# Recognition of a Flavobacteriales SMI1/KNR4 family protein by a designed nanobody

The starting design was a nanobody of 124 residues that lay against an SMI1/KNR4 family protein from Flavobacteriales, using its three complementarity-determining regions (CDRs) and part of its framework.

Target sequence: MKIFFENYADDLQVETELPLEGSLSQAIEIFHNLPDYDGSYIGLMNQDGNTVQISKYDRFLFLVEIPVYQEQASYSVLFTYFQVMQLLEDLYKGFDPYNIKGLKFEQYLNQKATK

Starting nanobody: EVQVVESGGGLVQPGGSLRLSCAASGFITGFRDAHVAWYRQAPGNQHERVAIILSTGTTYYRDSVKGRFTISRDNAKNTGYLQMNSLKSEDTAVYYCATKEPLGENGRVRIKYWGQGTQVTVSS

In silico complex, binder last:
Amino acid sequence: MKIFFENYADDLQVETELPLEGSLSQAIEIFHNLPDYDGSYIGLMNQDGNTVQISKYDRFLFLVEIPVYQEQASYSVLFTYFQVMQLLEDLYKGFDPYNIKGLKFEQYLNQKATK
Amino acid sequence: EVQVVESGGGLVQPGGSLRLSCAASGFITGFRDAHVAWYRQAPGNQHERVAIILSTGTTYYRDSVKGRFTISRDNAKNTGYLQMNSLKSEDTAVYYCATKEPLGENGRVRIKYWGQGTQVTVSS
């Protein structure tokens, strides 16, 4: 698995365009160090180039998202801490991010210049 | 389609100032929901993030520019800015604006759109 992440509080990052190979323990450390509510996240990329990103949503929940860049869209779901920990383990065992339960597809309409 | 255009680069003496502008259009969610970042790349180096302003107005800076550079935004003009003061020769680079627009309605995940870059040269 390759890792990319943003930790704004510690000014630490690995750019999405240049992800680095990382172990499960490294992924967990980055996840545990995510600050509250500042847009910080961890991203994971499998060998097929499929990605999943995890950020804090609120005090108890995390936003799990799968970007679909070519369609300018994403899939998302809210997970608890323990659901994220299980997801991280499963991803390192070859679990496909698109099999995450509860994903909802979202695509913005092309009328954004007036928003 | 999203377009990002930088301007305001030039040649300046050490200790001088420049103000870079980042004009953006065609956003899926609108400019006010985007983060705006400035990157730079000097010859032979990888690009590096200089500053970012989040959609909330929160700012972060690379340590080497703190106190000298100020990032800002004007949502009414769909424009980001980088005020660069006390410029040093080591600030010489091509500066790129990047906008980070949310994907999906719940979106913390973002897609990055780059401009063409503007040259900043600091020399005597």
């Amino acid at each position: 698995m390759k890792i990319f992440f943003e930790n704004y509080a510690d000014d630490l990052q690995v750019e999405t365009e240049l992800p680095l190979e990382g172990s499960l323990s490294q992924a967990i450390e980055i996840f545990h160090n995510l600050p509250d509510y500042d847009g910080s996240y961890i991203g994971l990329m499998n060998q097929d180039g499929n990605t999943v990103q995890i950020s804090k949503y609120d005090r108890f929940l995390f936003l799990v998202e799968i970007p679909v860049y070519q369609e300018q869209a994403s899939y998302s779901v809210l997970f608890t801490y323990f659901q994220v920990m299980q997801l991280l383990e499963d991803l390192y065992k070859g679990f496909d991010p698109y099999n995450i339960k509860g994903l909802k597809f979202e695509q913005y309409l092309n009328q954004k210049a007036t928003k | 389609e999203v377009q990002v255009v930088e301007s305001g680069g030039g040649l300046v003496q050490p200790g001088g100032s420049l103000r870079l502008s980042c004009a953006a259009s065609g956003f899926i969610t609108g400019f006010r929901d985007a983060h705006v970042a400035w990157y730079r790349q000097a010859p032979g180096n990888q690009h590096e993030r200089v500053a970012i302003i989040l959609s909330t107005g929160t700012t972060y800076y690379r340590d080497s520019v703190k106190g000298r550079f100020t990032i800002s935004r004007d949502n009414a003009k769909n424009t980001g800015y980088l005020q660069m003061n006390s410029l040093k020769s080591e600030d010489t680079a091509v500066y790129y604006c990047a906008t980070k627009e949310p994907l999906g309605e719940n979106g913390r995940v973002r897609i990055k759109y780059w401009g063409q870059g503007t040259q900043v040269t600091v020399s005597s």

CDR3 supplied most of the interface. With each chain numbered sequentially, its Leu103, Arg108, Val109 and Ile111 covered a target surface that included Leu63, Glu65, Pro67 and Tyr69, while its Lys112 paired with target Glu15 and Glu17. CDR1 rested on target Gln72 and Tyr108, CDR2 gathered around target Tyr8, and the framework reached target Glu6 and Glu15.

All structures and binding effects described here were computed, and none was measured experimentally. Each mutant was made from, and compared with, the best design at that point, called the reference.

## 1. Leu103Met

The Leu103Met mutant was predicted to engage the target about as strongly as the reference did. Leucine in CDR3 had touched target Pro67, Tyr69, Gln72 and Ala73, whereas methionine, in a shifted pose, lay against target Tyr108. One hydrophobic arrangement apparently compensated for the other, and leucine was retained.

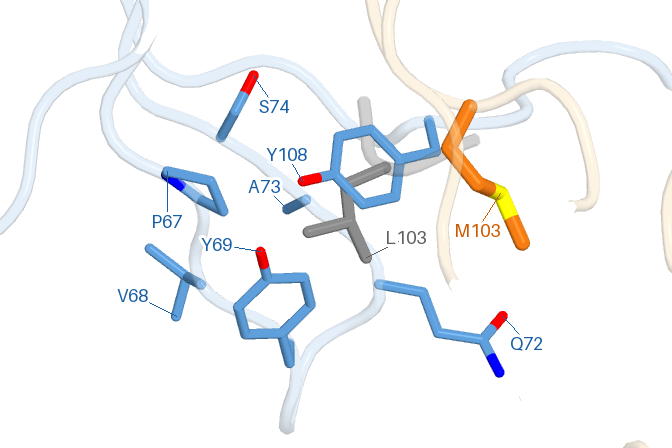
Leu103Met, with the old side chain in gray, the new one in orange and target residues, including Pro67, Tyr69 and Tyr108, in blue. Throughout, dashed lines are the polar contacts of just the one model drawn; the description keeps to bonds found in a majority of the models.

## 2. Leu103Tyr

For Leu103Tyr, the computed consequence was weaker binding. The mutant could not be placed reliably on the target, so its contacts offered no explanation. A rigid aromatic ring may have fitted poorly where aliphatic chains were tolerated. The reference stood.

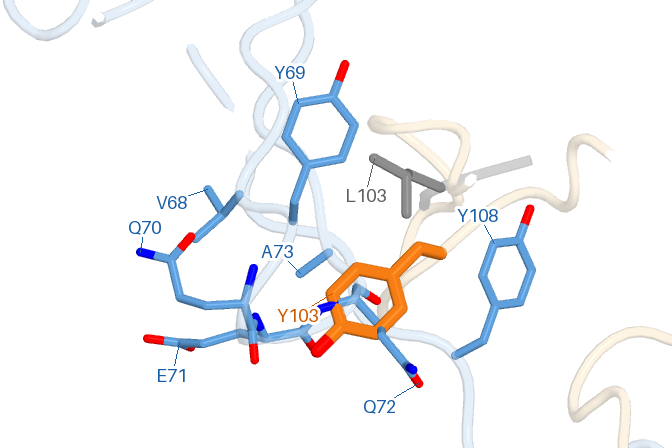
Leu103Tyr laid onto the earlier design's pose, near target Tyr69, Gln72 and Tyr108.

## 3. Arg108Val

With the reference as the baseline, Arg108Val raised predicted affinity. This CDR3 arginine had lain along target Tyr57 and Leu63 and hydrogen-bonded to the backbone of target Lys56 and Tyr57. Valine settled against target Tyr41 instead, and binder Asp33 and Pro102 gained contact with target Tyr108. A compact nonpolar group beside an aromatic ring was presumably worth more than hydrogen bonds made by a long, flexible chain. The mutant became the reference.

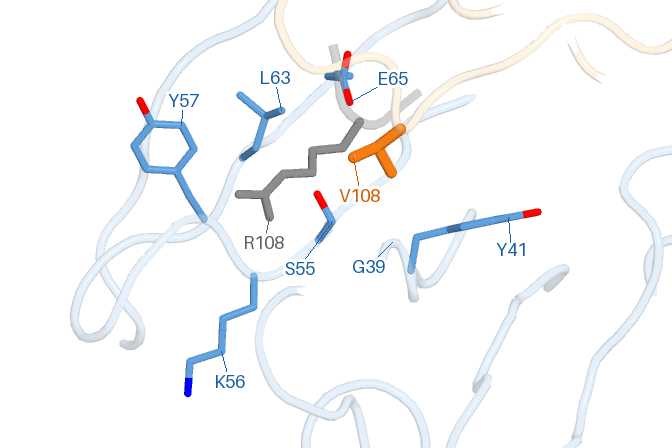
Arg108Val among target Gly39, Tyr41, Ser55, Tyr57 and Leu63.

## 4. Ser55Asp/Glu105Pro

The Ser55Asp/Glu105Pro mutant was modelled as a stronger binder than the reference. Position 55 in CDR2 made no persistent target contact before or after. In CDR3, Glu105 had sat close to the similarly charged target Glu106. Proline lay against that residue and target Leu63, and binder Leu103 gained a main-chain hydrogen bond with target Tyr108. Relief of repulsion and a stiffer loop were plausible causes, although neither mutation was examined alone. Both were carried forward.

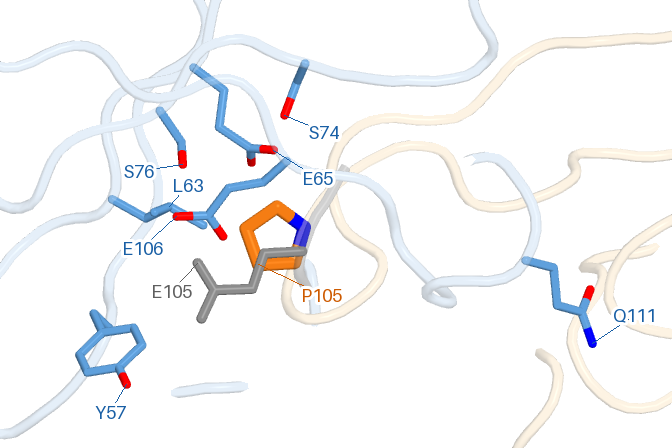
Glu105Pro beside target Leu63, Glu106 and Gln111.

## 5. Tyr60Trp/Tyr113Phe

With Tyr60Trp/Tyr113Phe swapped in, the nanobody ended up a far weaker binder in the prediction. Tyr60 in CDR2 had rested on target Tyr8, and Tyr113 in CDR3 had only grazed target Gln72. No dependable pose emerged, so the effects of the larger ring and the missing hydroxyls could not be separated. Both tyrosines stayed.

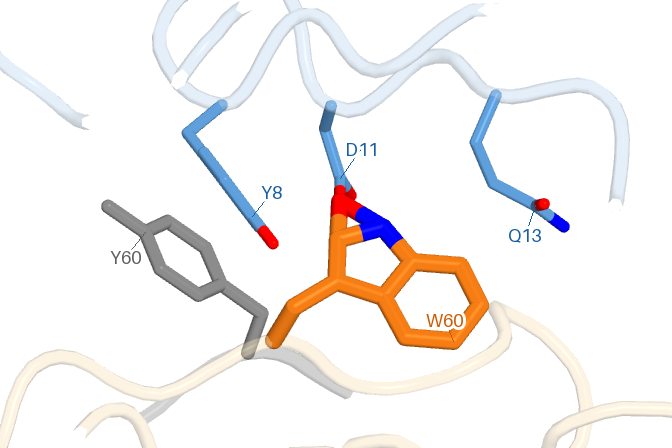
Tyr60Trp near target Tyr8, Asp11 and Gln13.

## 6. Ile111Trp/Lys112Tyr

The Ile111Trp/Lys112Tyr mutant was predicted to engage the target far less strongly than the reference did. Tryptophan lost the contact that isoleucine had made with target Tyr69 and found no lasting replacement. Tyrosine exchanged the lysine's salt bridges to target Glu15 and Glu17 for a hydrogen bond to target Glu6. The pose moved, and framework Tyr39 also left target Glu15. Losing a hydrophobic anchor and a charged one together probably unseated CDR3, and neither mutation was kept.

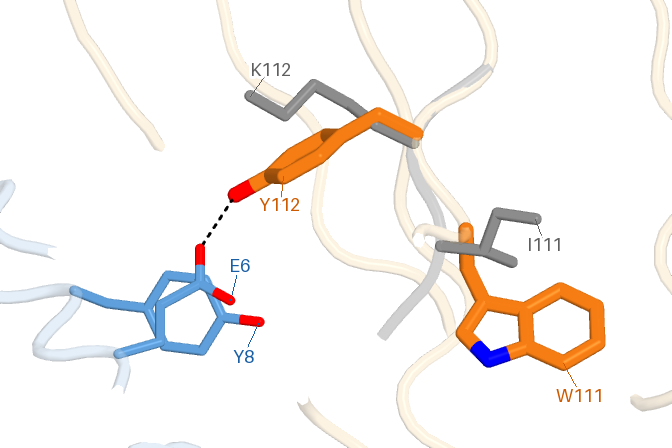
Ile111Trp/Lys112Tyr near target Glu6 and Tyr8, with the old binder laid onto the new pose.

## 7. Gly104Tyr/Val108Tyr

The modelled consequence of Gly104Tyr/Val108Tyr was poorer binding. Where Gly104 had only skimmed the surface, tyrosine reached target Tyr69, Gln72 and Tyr108. The ring replacing binder Val108 kept its contacts with target Gly39, Tyr41 and Ser55 and added others, including a hydrogen bond to that serine. Yet the nanobody shifted, parting its Asp33 from target Tyr108 and its Tyr39 from target Glu15. Local gains seemed to come at the expense of the wider fit, and the reference remained.

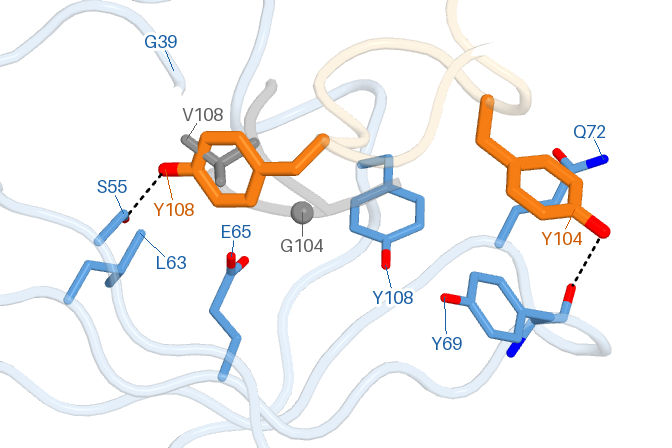
Gly104Tyr/Val108Tyr among target Ser55, Leu63, Tyr69, Gln72 and Tyr108.

## 8. His35Tyr/Asn106Met

Relative to the reference, His35Tyr/Asn106Met lowered computed affinity. In CDR1, tyrosine turned a marginal contact with target Tyr8 into a close one and hydrogen-bonded to the backbone of target Asp38. In CDR3, methionine kept the asparagine's contact with target Tyr57 and extended to target Leu78. However, the pose changed, and the framework lost its links to target Glu6 and Glu15, which may have outweighed the additions. The pair was dropped.

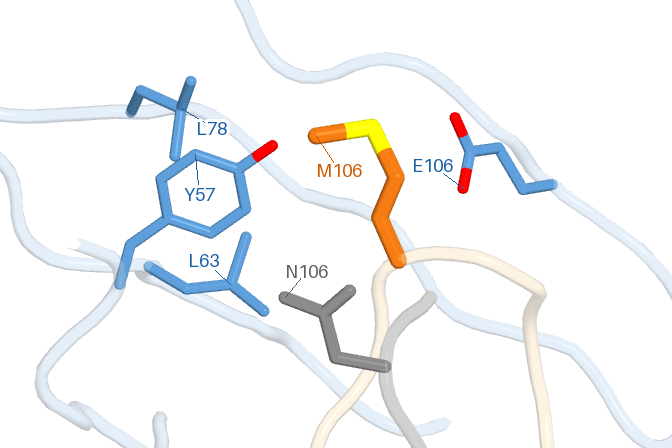
Asn106Met beside target Tyr57, Leu63 and Leu78.

## 9. Asn106Pro/Val108Lys

The Asn106Pro/Val108Lys mutant was a weaker predicted binder than the reference. Proline traded target Tyr57 for Glu65 and Ser74, while lysine stayed by target Tyr41 and Ser55 and formed a salt bridge with target Glu65. The nanobody again moved, detaching its Asp33 and Tyr39 from their partners. The new ion pair apparently could not pay for that rearrangement, and neither mutation was adopted.

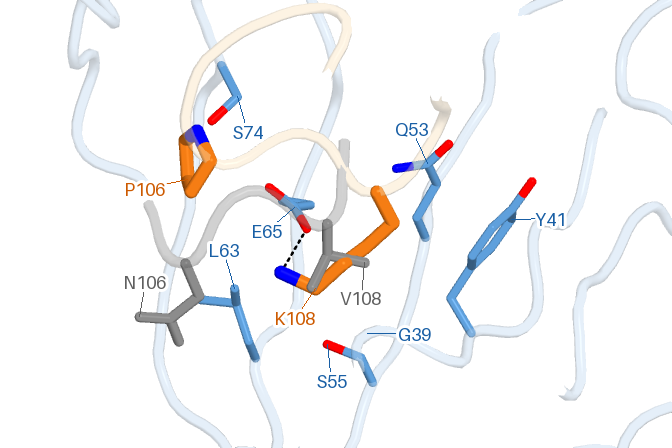
Asn106Pro/Val108Lys with target Tyr41, Ser55, Glu65 and Ser74.

## 10. Gly107Ile/Arg110Met

Swapping in Gly107Ile/Arg110Met left a much weaker binder in the model. Isoleucine pressed against target Tyr108, which glycine had scarcely reached, and binder position 110 remained at the fringe of target Tyr69. In the altered pose, binder Asp33 and Pro102 lost their hold on target Tyr108. The CDR3 loop may have needed glycine's small size or backbone freedom, though removing the arginine could also have mattered. The reference was unchanged.

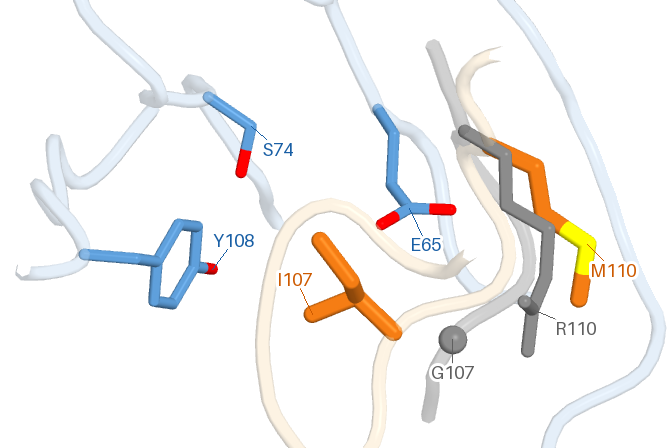
Gly107Ile/Arg110Met near target Glu65, Ser74 and Tyr108.

## 11. Val108Arg

The Val108Arg mutant was computed to engage the target far less strongly than the reference did. The restored arginine lay against target Tyr41 and hydrogen-bonded to target Ser55, but lacked both valine's contact with target Gly39 and its own original backbone bonds. The pose shifted, and binder Asp33 and Tyr39 lost their partners, as in the mutants with tyrosine or lysine here. This single mutation strengthened the inference that the site preferred a small side chain, and valine stayed.

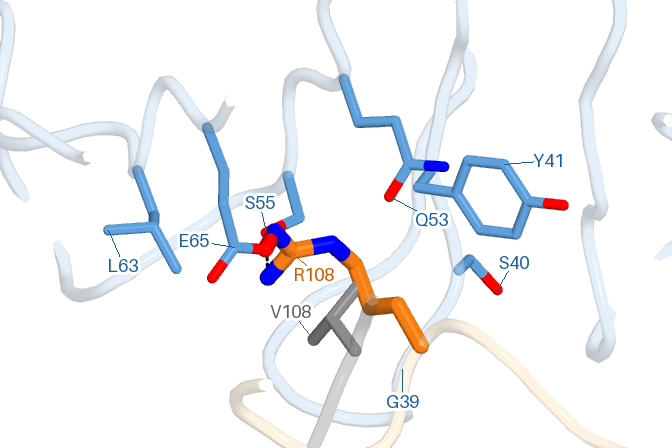
Val108Arg among target Gly39, Tyr41, Ser55 and Glu65.

## 12. Leu103Val/Pro105Leu

For Leu103Val/Pro105Leu, the predicted result was weaker binding. Valine kept the leucine's contacts with target Tyr69 and Gln72, but met target Ala73 through a main-chain hydrogen bond in place of packing. Leucine at binder position 105 touched target Glu106 but lost proline's contact with target Leu63. Reduced packing or a looser loop could have been responsible, and the pair was set aside.

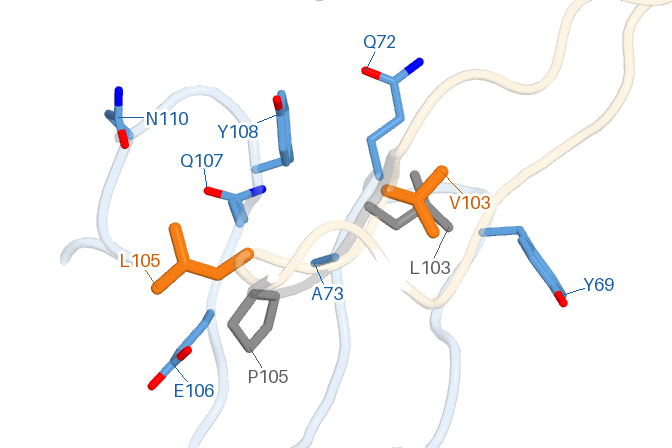
Leu103Val/Pro105Leu with target Tyr69, Gln72, Ala73 and Glu106.

## 13. Gly104Thr/Asn106Gly

Against the reference, Gly104Thr/Asn106Gly kept predicted affinity near baseline. Threonine settled against target Ala73, Ser74 and Glu106, where glycine had made little contact, while removing the binder's Asn106 side chain gave up target Tyr57. Gain and loss may have cancelled, and the reference was retained.

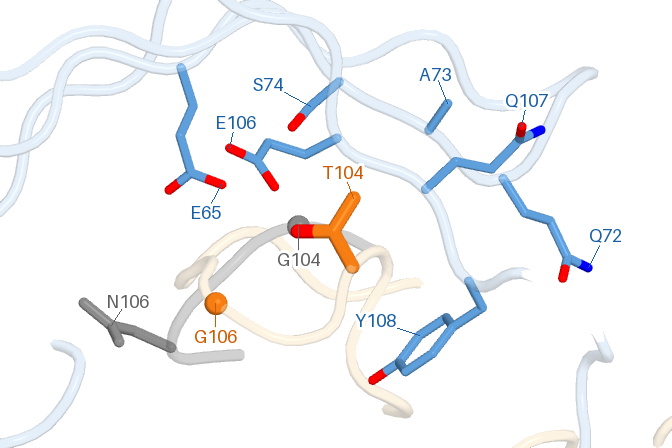
Gly104Thr/Asn106Gly near target Ala73, Ser74, Glu106 and Tyr108.

## 14. Ile28Thr/Val109Ile

The Ile28Thr/Val109Ile mutant was modelled as a weaker binder than the reference. In CDR1, the smaller, more polar threonine only brushed target Gln72, on which isoleucine had rested. In CDR3, Ile109 kept valine's contacts with target Glu65 and Pro67 but lost Gln53. The main-chain bond between binder Leu103 and target Tyr108 also disappeared. Either mutation could have contributed, and neither was kept.

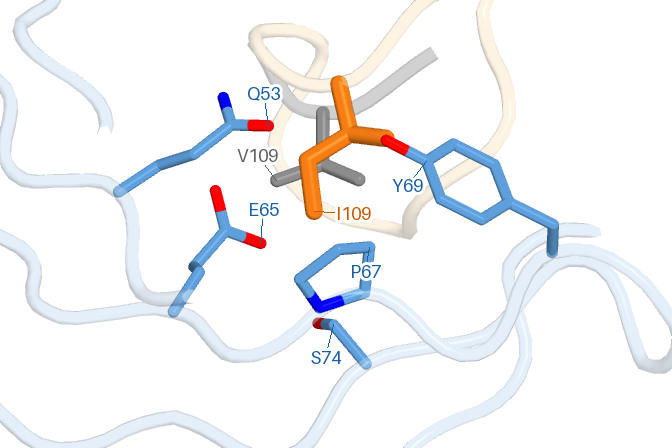
Val109Ile beside target Gln53, Glu65, Pro67 and Tyr69.

## 15. Thr29Ile

With Thr29Ile swapped in, the nanobody ended up a stronger predicted binder. This CDR1 position lay against target Tyr108 both before and after, so no new partner accounted for the gain. Isoleucine retains threonine's branched shape but offers more nonpolar surface, which probably suited the aromatic ring better. The mutant became the reference.

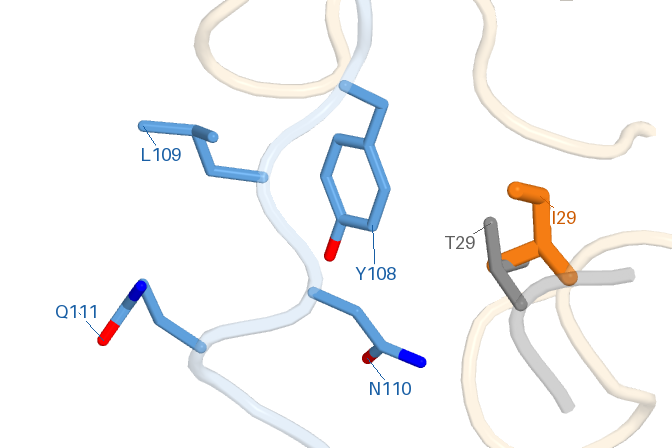
Thr29Ile beside target Tyr108, Leu109 and Asn110.

## 16. Val109Ile

The Val109Ile mutant was predicted to engage the target less strongly than the reference did. Isoleucine met the same target residues as valine: Gln53, Glu65 and Pro67. Elsewhere, binder Pro105 left target Leu63, and framework Lys66 lost a salt bridge with target Asp11. The site may already have been full, so that one extra methylene disturbed other contacts. Valine was retained.

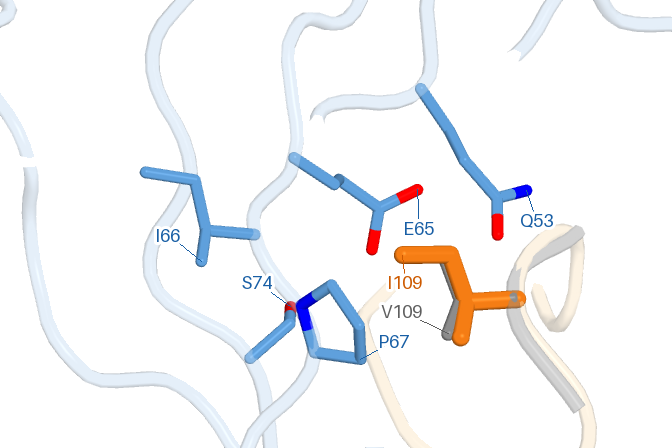
Val109Ile with target Gln53, Glu65, Ile66 and Pro67.

## 17. Ile29Ser/Gly104Val

The computed consequence of Ile29Ser/Gly104Val was poorer binding. Serine still touched target Tyr108, and valine added packing against target Ala73, Ser74 and Glu106. The pose shifted, however, taking binder Ile28 off target Gln72 and framework Gln46 and His47 off target Leu18. Less nonpolar surface at binder position 29 or added bulk at 104 could have explained the decline. The reference stood.

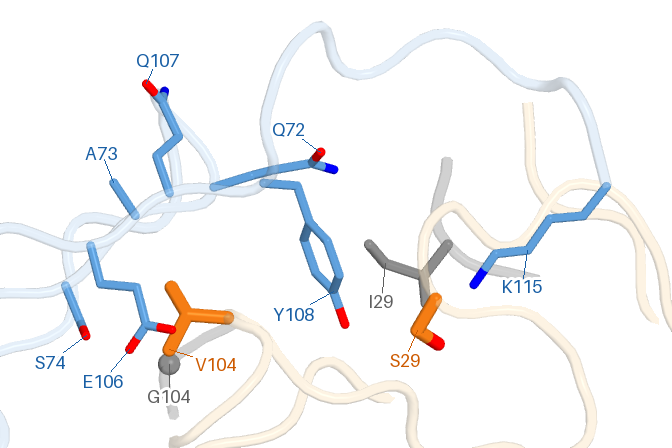
Ile29Ser/Gly104Val near target Ala73, Ser74, Glu106 and Tyr108.

## The final design and the target's preferences

The best design was Thr29Ile/Ser55Asp/Glu105Pro/Arg108Val, reached with mutant 15. It was predicted to bind far better than the starting nanobody, although its interface was modelled with only moderate confidence.

Final nanobody: EVQVVESGGGLVQPGGSLRLSCAASGFIIGFRDAHVAWYRQAPGNQHERVAIILDTGTTYYRDSVKGRFTISRDNAKNTGYLQMNSLKSEDTAVYYCATKEPLGPNGVVRIKYWGQGTQVTVSS

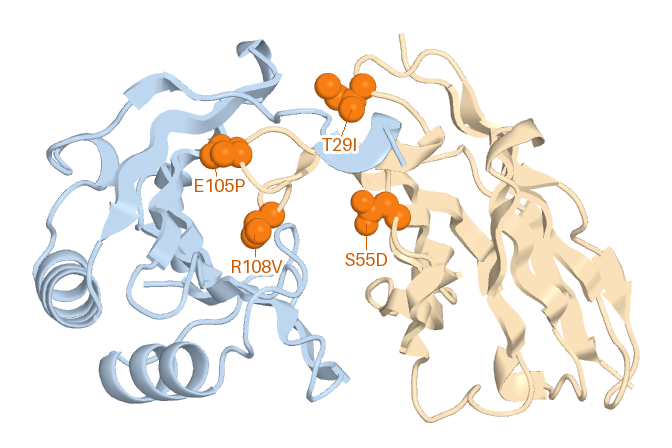
The whole final complex, with the target in pale blue, the binder in pale orange and the side chains that differ from the start as orange spheres.

The predictions favored a CDR3 with compact nonpolar side chains. Binder Val108 suited the site formed by target Gly39, Tyr41 and Ser55, and binder Val109 fitted over target Glu65 and Pro67 better than isoleucine did. Binder Leu103 and Ile111 provided aliphatic cover for target Tyr69. Beside target Glu106, the favored design had proline in place of an acid at binder position 105, though that mutation arrived together with Ser55Asp.

Around this core, the predictions favored isoleucine at binder position 29 against target Tyr108. The best designs also preserved binder Tyr60 against target Tyr8, along with the polar anchors: binder Lys112 and Tyr39 at the acidic patch of target Glu15 and Glu17, and binder Arg49 at target Glu6.

The predictions disfavored long or bulky residues at binder position 108, tyrosine at 103, and replacement of the Ile111 and Lys112 pair. More generally, they weighed against larger side chains that gained local contacts while the nanobody slid away from its framework anchors.